Mutating a nanobody against an Hpt domain

The nanobody covers a mostly helical surface of an Hpt domain-containing protein from an uncultured Desulfovibrio species, where leucines and small residues lie among charged and polar side chains.

Target sequence: MGEHFLDVKEALPRVGGNETLYRKLLGTFMEDERETAVQVEGALRNDDRDTAWKLVHNLKGAAANLGAKPLASAAFELEMAIRAGADTAALLGRFSRTLTDTLVAMATYRSA

Starting nanobody: EVQLVESGGGLVQAGGSLRLSCVASGIISSGHVMAWYRQPPGNERDWVATIFGGDIDYADSVKGRFTVSRDNAKNTLYLQMNSLEPEDTATYYCWDFRKQIWGQGTLVTVSS

Computed backbone of the complex, before any changes:
């Protein structure tokens, strides 16, 4: 279950196999992105597509770097819809749920 | 938008030293996660070192020879490279975790 949301084996080589550093990076991501789904929703409600896109784009890069592949995929689809001016409601819902599950997986890994 | 510019690369004989600089257009603070990577000719980028707050982690291959430091007043990250070996020949990049950006790179060539 947690491995679905966080592919540690794929991500660790990017920090030389340093698990302590990887756990610190997960913590940084969790602190930075805890509210991102709410912030993206608010930005879209205010018709501020630039802010919404930047938030999702930044998260996508960090998620991919850490091995959070489902979250990176959900973020990619959402950022493309934002850029195209397409309907975002379903994609935002998927993004928000995937973010929640990913943060749980990260917290679980950090405490192990 | 933050931009990173590396400098200080060049040709040096084995056993020599170089200091690389990475100047950021934005503020670098103790909470900012930054790293050095290197890409040997014809190969993939390899992790060299990361600075996260007061903690610095190094790849085993450079430990004891390379030192990372940060000058927040100048928005600059440094990589001091001592006891250089031909295997250290690479283009060196600095990287910012939160913004997911890379510098343009600076070439270091270590000759025997």
């Amino acid at each position: 279950m947690g491995e679905h949301f966080l592919d540690v084996k794929e991500a660790l080589p990017r920090v030389g196999g340093n698990e302590t550093l990887y756990r610190k990076l997960l913590g940084t991501f969790m602190e930075d992105e805890r509210e991102t789904a709410v912030q993206v929703e608010g930005a879209l409600r205010n018709d501020d597509r630039d802010t919404a896109w930047k938030l999702v784009h930044n998260l996508k890069g960090a998620a991919a770097n850490l091995g959070a592949k489902p979250l990176a995929s959900a973020a990619f689809e959402l950022e493309m819809a934002i850029r195209a001016g397409a309907d975002t409601a379903a994609l935002l819902g998927r993004f928000s749920r995937t973010l929640t599950d990913t943060l749980v997986a990260m917290a679980t890994y950090r405490s192990a | 938008e933050v931009q990173l510019v590396e400098s200080g690369g060049g040709l040096v004989q084995a056993g020599g030293s170089l200091r690389l600089s990475c100047v950021a257009s934005g503020i670098i603070s103790s909470g900012h996660v930054m790293a050095w990577y290197r890409q040997p000719p014809g190969n993939e980028r390899d992790w060299v070192a990361t600075i996260f707050g007061g903690d610095i982690d190094y790849a085993d291959s450079v430990k004891g020879r390379f030192t990372v430091s940060r000058d927040n007043a100048k928005n600059t990250l440094y990589l001091q490279m001592n006891s250089l070996e031909p295997e250290d020949t690479a283009t060196y990049y600095c990287w910012d975790f939160r913004k997911q950006i890379w510098g343009q790179g600076t070439l270091v060539t270590v000759s025997s």

Numbering runs sequentially along each chain, without an antibody scheme. Every structure and binding effect here comes from computation, not experiment. Mutations are always in the binder, and each design is built on and compared with the parent, the best design up to that point.

1. I'm tempted to drop F52L from the panel. Would that mean missing a better binder? F52, in CDR2, rests against target K24. Prediction: Yes, keep it; it binds better. Leucine lies against the same lysine, so the contacts do not explain the gain. This design becomes the parent.

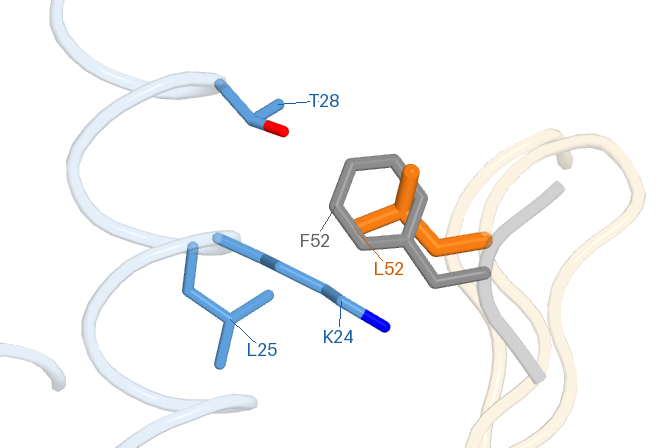
F52L beside target K24, L25 and T28, with the old side chain gray, the new one orange and the target's residues blue. Dashes in these pictures mark polar contacts in a single prediction; some don't hold up in repeat predictions, and the text doesn't count them.

2. Before I order V33F, L52I, D55E and F97M together, do they hurt binding? V33 (CDR1) touches target L25, L52 touches K24, D55 (CDR2) forms a salt bridge with K24, and F97 (CDR3) covers L25, T28 and L66. Prediction: Yes, binding suffers badly. No reliable complex emerges. Changing two neighbors of target L25 at once may spoil the fit.

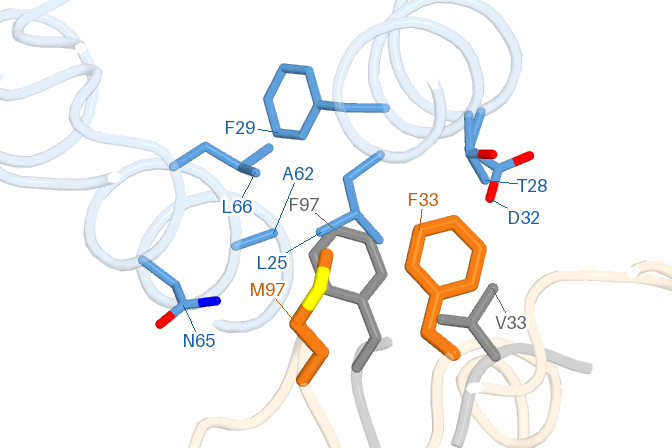
F97M and V33F with target L25, T28, F29, D32, A62, N65 and L66.

3. Is this binder improved by H32Q, L52H, R98H and Q100N? H32 has no lasting target contact, and L52 meets target K24. In CDR3, R98 pairs with target D32, and Q100 lies over G61, A62 and N65. Prediction: It appears not; binding worsens greatly. H52 only grazes the target, and H98 hydrogen-bonds to the backbone of target N58. N100 and the F97 backbone both bond to target N65, but the salt bridges to D32 and K24 vanish, probably outweighing those gains.

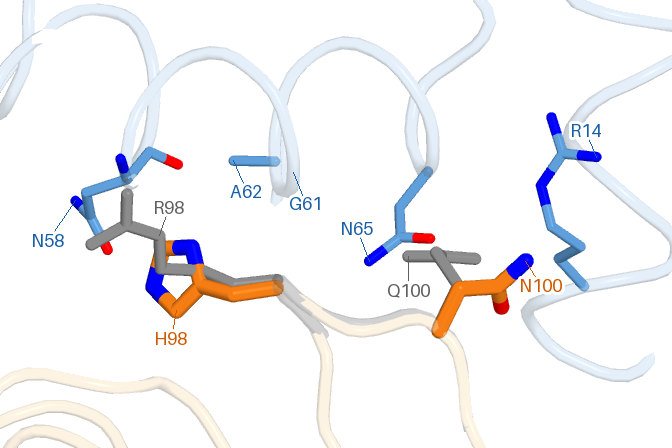
Q100N and R98H near target R14, N58, G61, A62 and N65, with the old binder laid onto the new pose.

4. Would skipping V33T, L52P, F97Y and Q100Y mean missing a better binder? V33 and F97 share target L25, L52 meets K24, and Q100 covers G61, A62 and N65. Prediction: No, skip them; binding declines steeply. The binder cannot be placed with confidence. Proline may distort CDR2, and new hydroxyls may suit the leucine surface poorly.

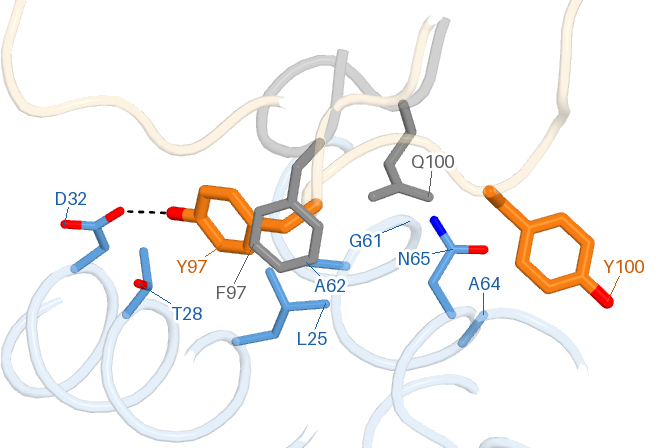
F97Y and Q100Y with target L25, T28, D32, G61, A62, A64 and N65.

5. Before D57Y, W95Y, F97I and R98H go on the order sheet, do they hurt binding? D57 (CDR2) touches target L21 and pairs with K24. W95 (CDR3) leans on target N65, F97 covers L25, T28 and L66, and R98 pairs with D32. Prediction: Yes, binding suffers. Y57 lies against target L21 and K24, hydrogen-bonding to the lysine, but all three new CDR3 residues only skim the target. That loosened loop is the likely cost.

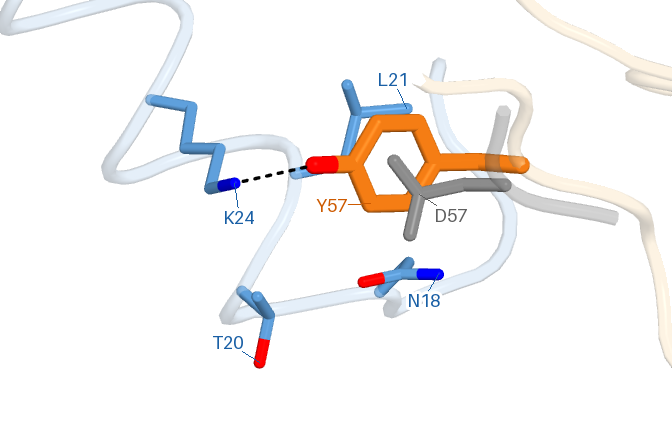
D57Y with target N18, T20, L21 and K24.

6. Is this binder improved by L52H, D55N, D57S and F97V? L52 and both aspartates surround target K24, while F97 spans L25, T28 and L66. Prediction: It appears not; binding is much weaker. No trustworthy pose is found. Removing both negative partners of the lysine while shrinking F97 plausibly weakens two anchors together.

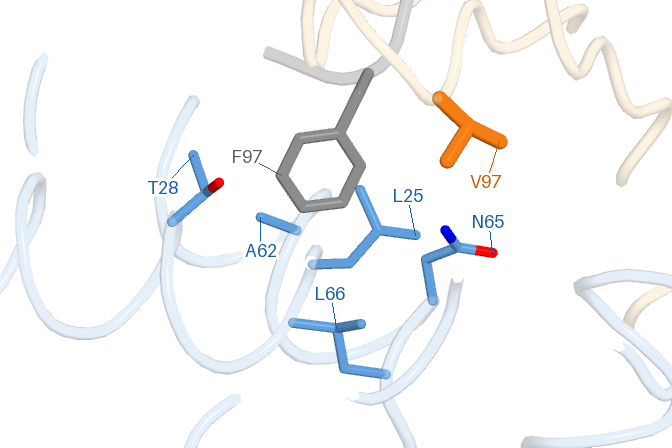
F97V with target L25, T28, A62, N65 and L66.

7. If I drop G31E, D57F, K99H and Q100N, do I miss a better binder? G31 and K99 have no persistent contacts. D57 meets target L21 and K24, and Q100 covers G61, A62 and N65. Prediction: Yes, keep them; binding improves. F57 trades a salt bridge for nonpolar contact with target L21 and K24, and N100 hydrogen-bonds to N65. H99 brushes target N58, while E31 stays clear. The ring and the hydrogen bond may both help, though neither is isolated. All four mutations enter the parent.

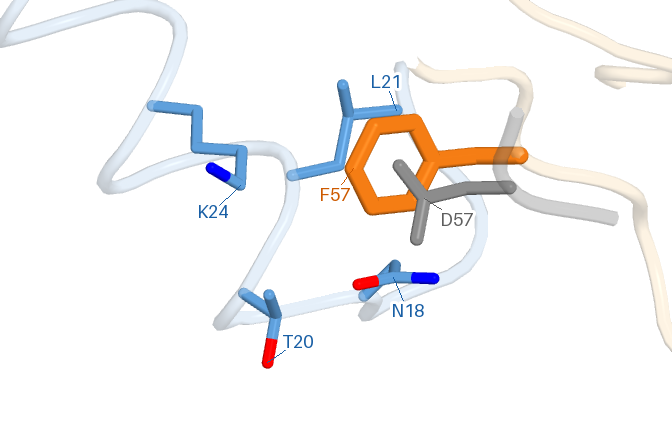
D57F with target N18, T20, L21 and K24.

8. Before I order T50M, D55E, F97Q and H99T, do they hurt binding? T50 (CDR2) touches target L21, D55 pairs with K24, F97 covers L25, A62 and L66, and H99 brushes N58. Prediction: Yes, severely. M50 reaches target L25 as well, E55 keeps the salt bridge and T99 still brushes N58, but Q97 makes only glancing contacts. A polar amide probably suits that nonpolar patch poorly, and methionine may crowd position 50.

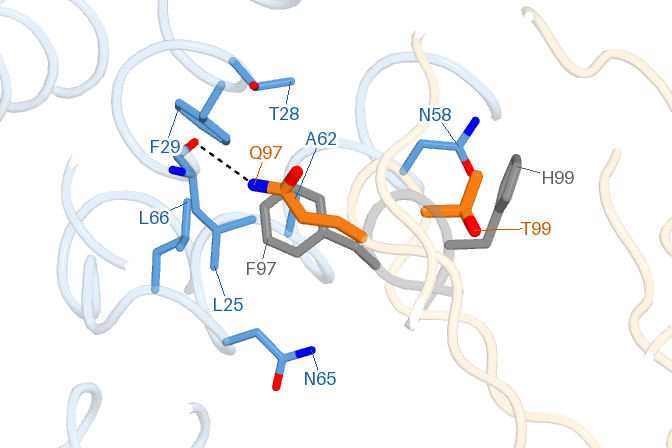
F97Q and H99T with target L25, T28, F29, N58, A62, N65 and L66.

9. Is this binder improved by T50R, L52I, F57Y and R98Y? T50, L52 and F57 together cover target L21, K24 and L25; in this parent, R98 only grazes D32 and nearby residues. Prediction: It appears not; binding falls sharply. The modelled complex is too uncertain to read. A long, charged arginine beside target L21 is one suspect.

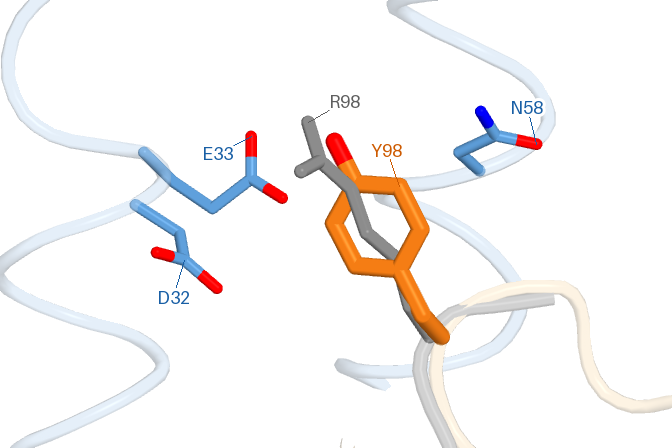
R98Y near target D32, E33 and N58, with the variant laid onto the earlier design's pose.

10. Would leaving out L52M, D55E, F57L and F97L cost me a better binder? L52, D55 and F57 gather around target K24, and F97 covers L25, A62 and L66. Prediction: No, leave them out; binding declines greatly. No dependable pose results. Each swap keeps its broad chemical class, which suggests that shape matters too, perhaps that of the two flat rings.

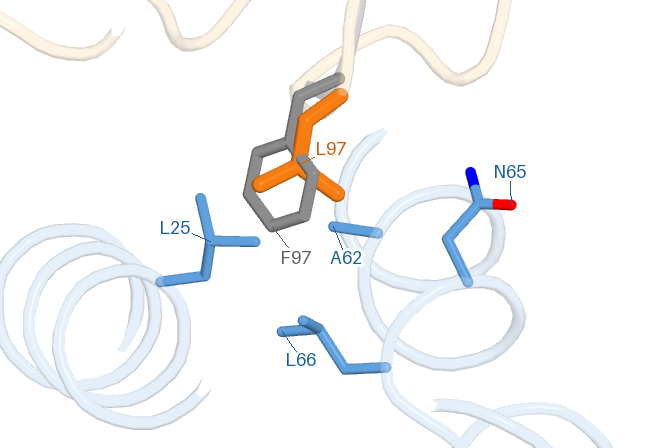
F97L with target L25, A62, N65 and L66.

11. Before I put V33D on the order sheet, does it hurt binding? V33 sits against target L25. Prediction: Yes, binding suffers. Aspartate loses the leucine and merely brushes target T28. As a lone mutation, it suggests that this spot prefers a nonpolar side chain to a carboxylate, which is costly to take out of water.

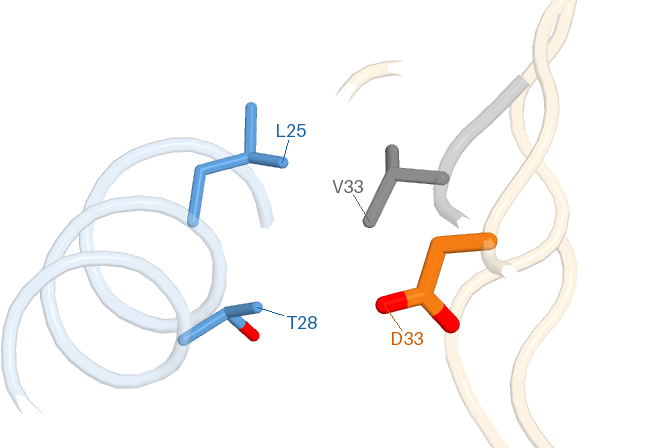
V33D with target L25 and T28.

12. Is this binder improved by D55S, F57M, F97N and N100D? D55 pairs with target K24, F57 covers L21 and K24, F97 covers L25, A62 and L66, and N100 bonds to N65. Prediction: It appears not; binding is far weaker. The binder finds no convincing placement. Losing two rings and a salt bridge could account for this, so N100D cannot be judged here.

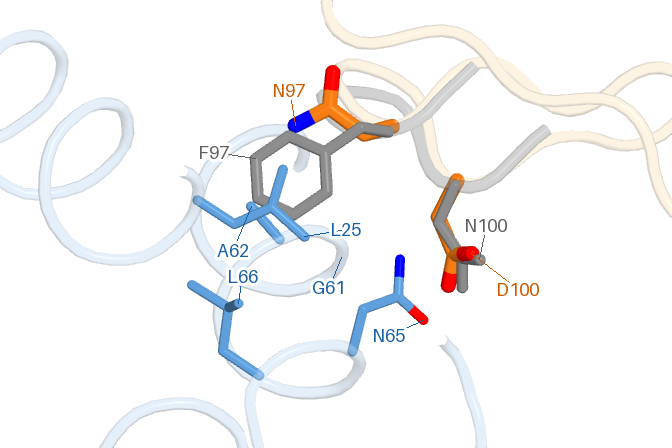
F97N and N100D near target L25, G61, A62, N65 and L66, with the variant laid onto the earlier design's pose.

13. I'm tempted to drop S29F, H32A, V33I and M34L. Would I miss a better binder? Of these CDR1 residues, only V33 holds a steady contact, with target L25. Prediction: Yes, keep them; binding improves. I33 touches both target L25 and T28, so its extra carbon may fill the space better. The other three remain off the target, but could help by shaping the loop. All four join the parent.

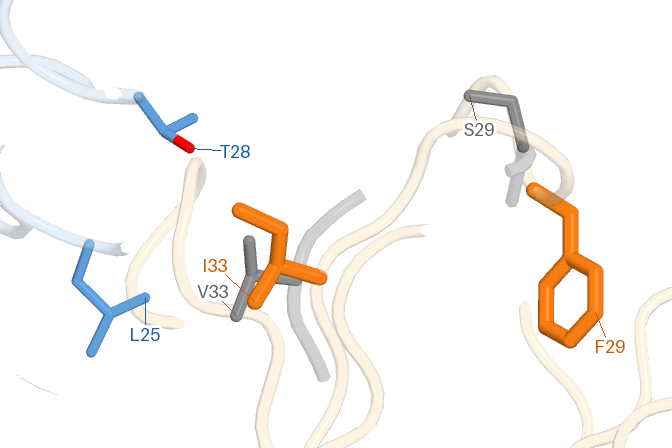
V33I and S29F, with target L25 and T28.

14. Before I order L52F with N100D, do they hurt binding? L52 lies against target K24 and L25; N100 touches G61 and hydrogen-bonds to N65. Prediction: No, they actually help. The restored F52 also reaches target T28, and D100 keeps the asparagine's contacts, while framework W47 loses touch with target N18. Leucine was favored in design 1, so either the altered surroundings now suit the ring or D100 supplies the gain. This design becomes the parent.

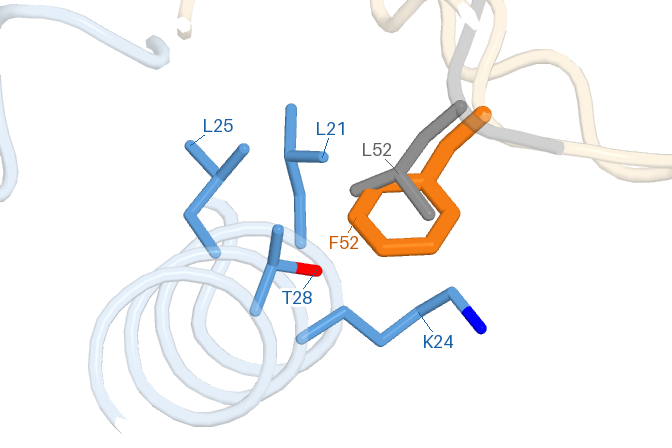
L52F with target L21, K24, L25 and T28.

15. Is this binder improved by F52H? F52 spans target K24, L25 and T28. Prediction: It appears not; binding is about the same. Histidine keeps target K24, loses L25 and hydrogen-bonds to T28, while W47 regains N18. The polar bond may offset the lost nonpolar contact, and H52 alone is unlikely to explain designs 3 and 6. The parent keeps F52.

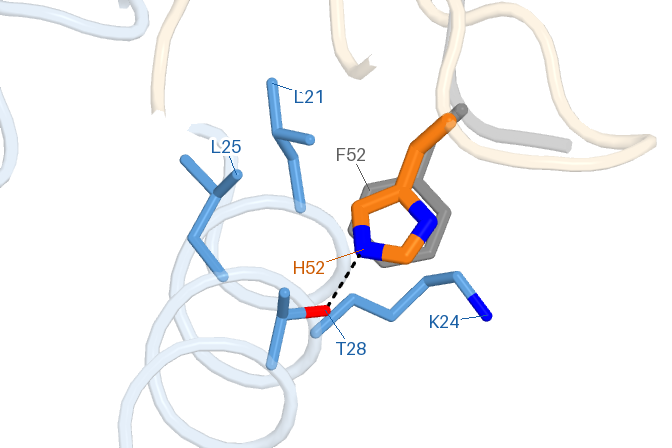
F52H with target L21, K24, L25 and T28.

16. Would dropping T50Y mean missing a better binder? T50 nestles against target L21. Prediction: No, drop it; binding declines sharply. Tyrosine touches target V15, L21 and L25, but F52 loses T28. Despite its wider reach, the ring probably crowds the interface, consistent with the poor designs carrying methionine or arginine here.

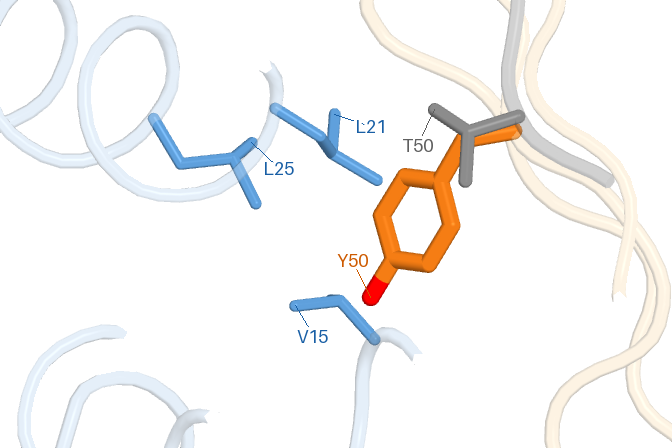
T50Y with target V15, L21 and L25.

The best design overall is design 14, which has a confidently modelled interface and is predicted to bind far better than the start. It carries S29F, G31E, H32A, V33I, M34L, D57F, K99H and Q100D, with F52 restored.

Final nanobody: EVQLVESGGGLVQAGGSLRLSCVASGIIFSEAILAWYRQPPGNERDWVATIFGGDIFYADSVKGRFTVSRDNAKNTLYLQMNSLEPEDTATYYCWDFRHDIWGQGTLVTVSS

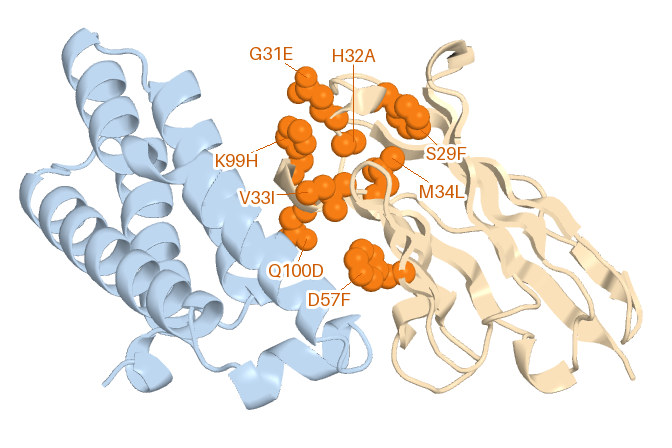
The whole final complex, with the target pale blue, the binder pale orange and side chains that differ from the start as orange spheres.

The predictions favor nonpolar cover for the target's leucines: binder I33 against L25 and T28, F57 against T20, L21 and K24, and F97 across L25, T28, A62 and L66. Every design replacing F97 fares worse, though always with other mutations present. Binder position 50 favors the compact threonine, while position 52 accommodates phenylalanine, leucine or histidine, depending on context.

Around this core, the favored design pairs binder D55 with target K24 and R98 with D32, and a short aspartate at position 100 hydrogen-bonds to N65. Binder W95 also leans on target N65, W47 covers V15, G16 and L21, and Y37 bonds to the R14 backbone; none of these three is tested alone. The predictions argue against a negative charge at binder position 33, bulk at 50, and giving up F97 or the salt bridges.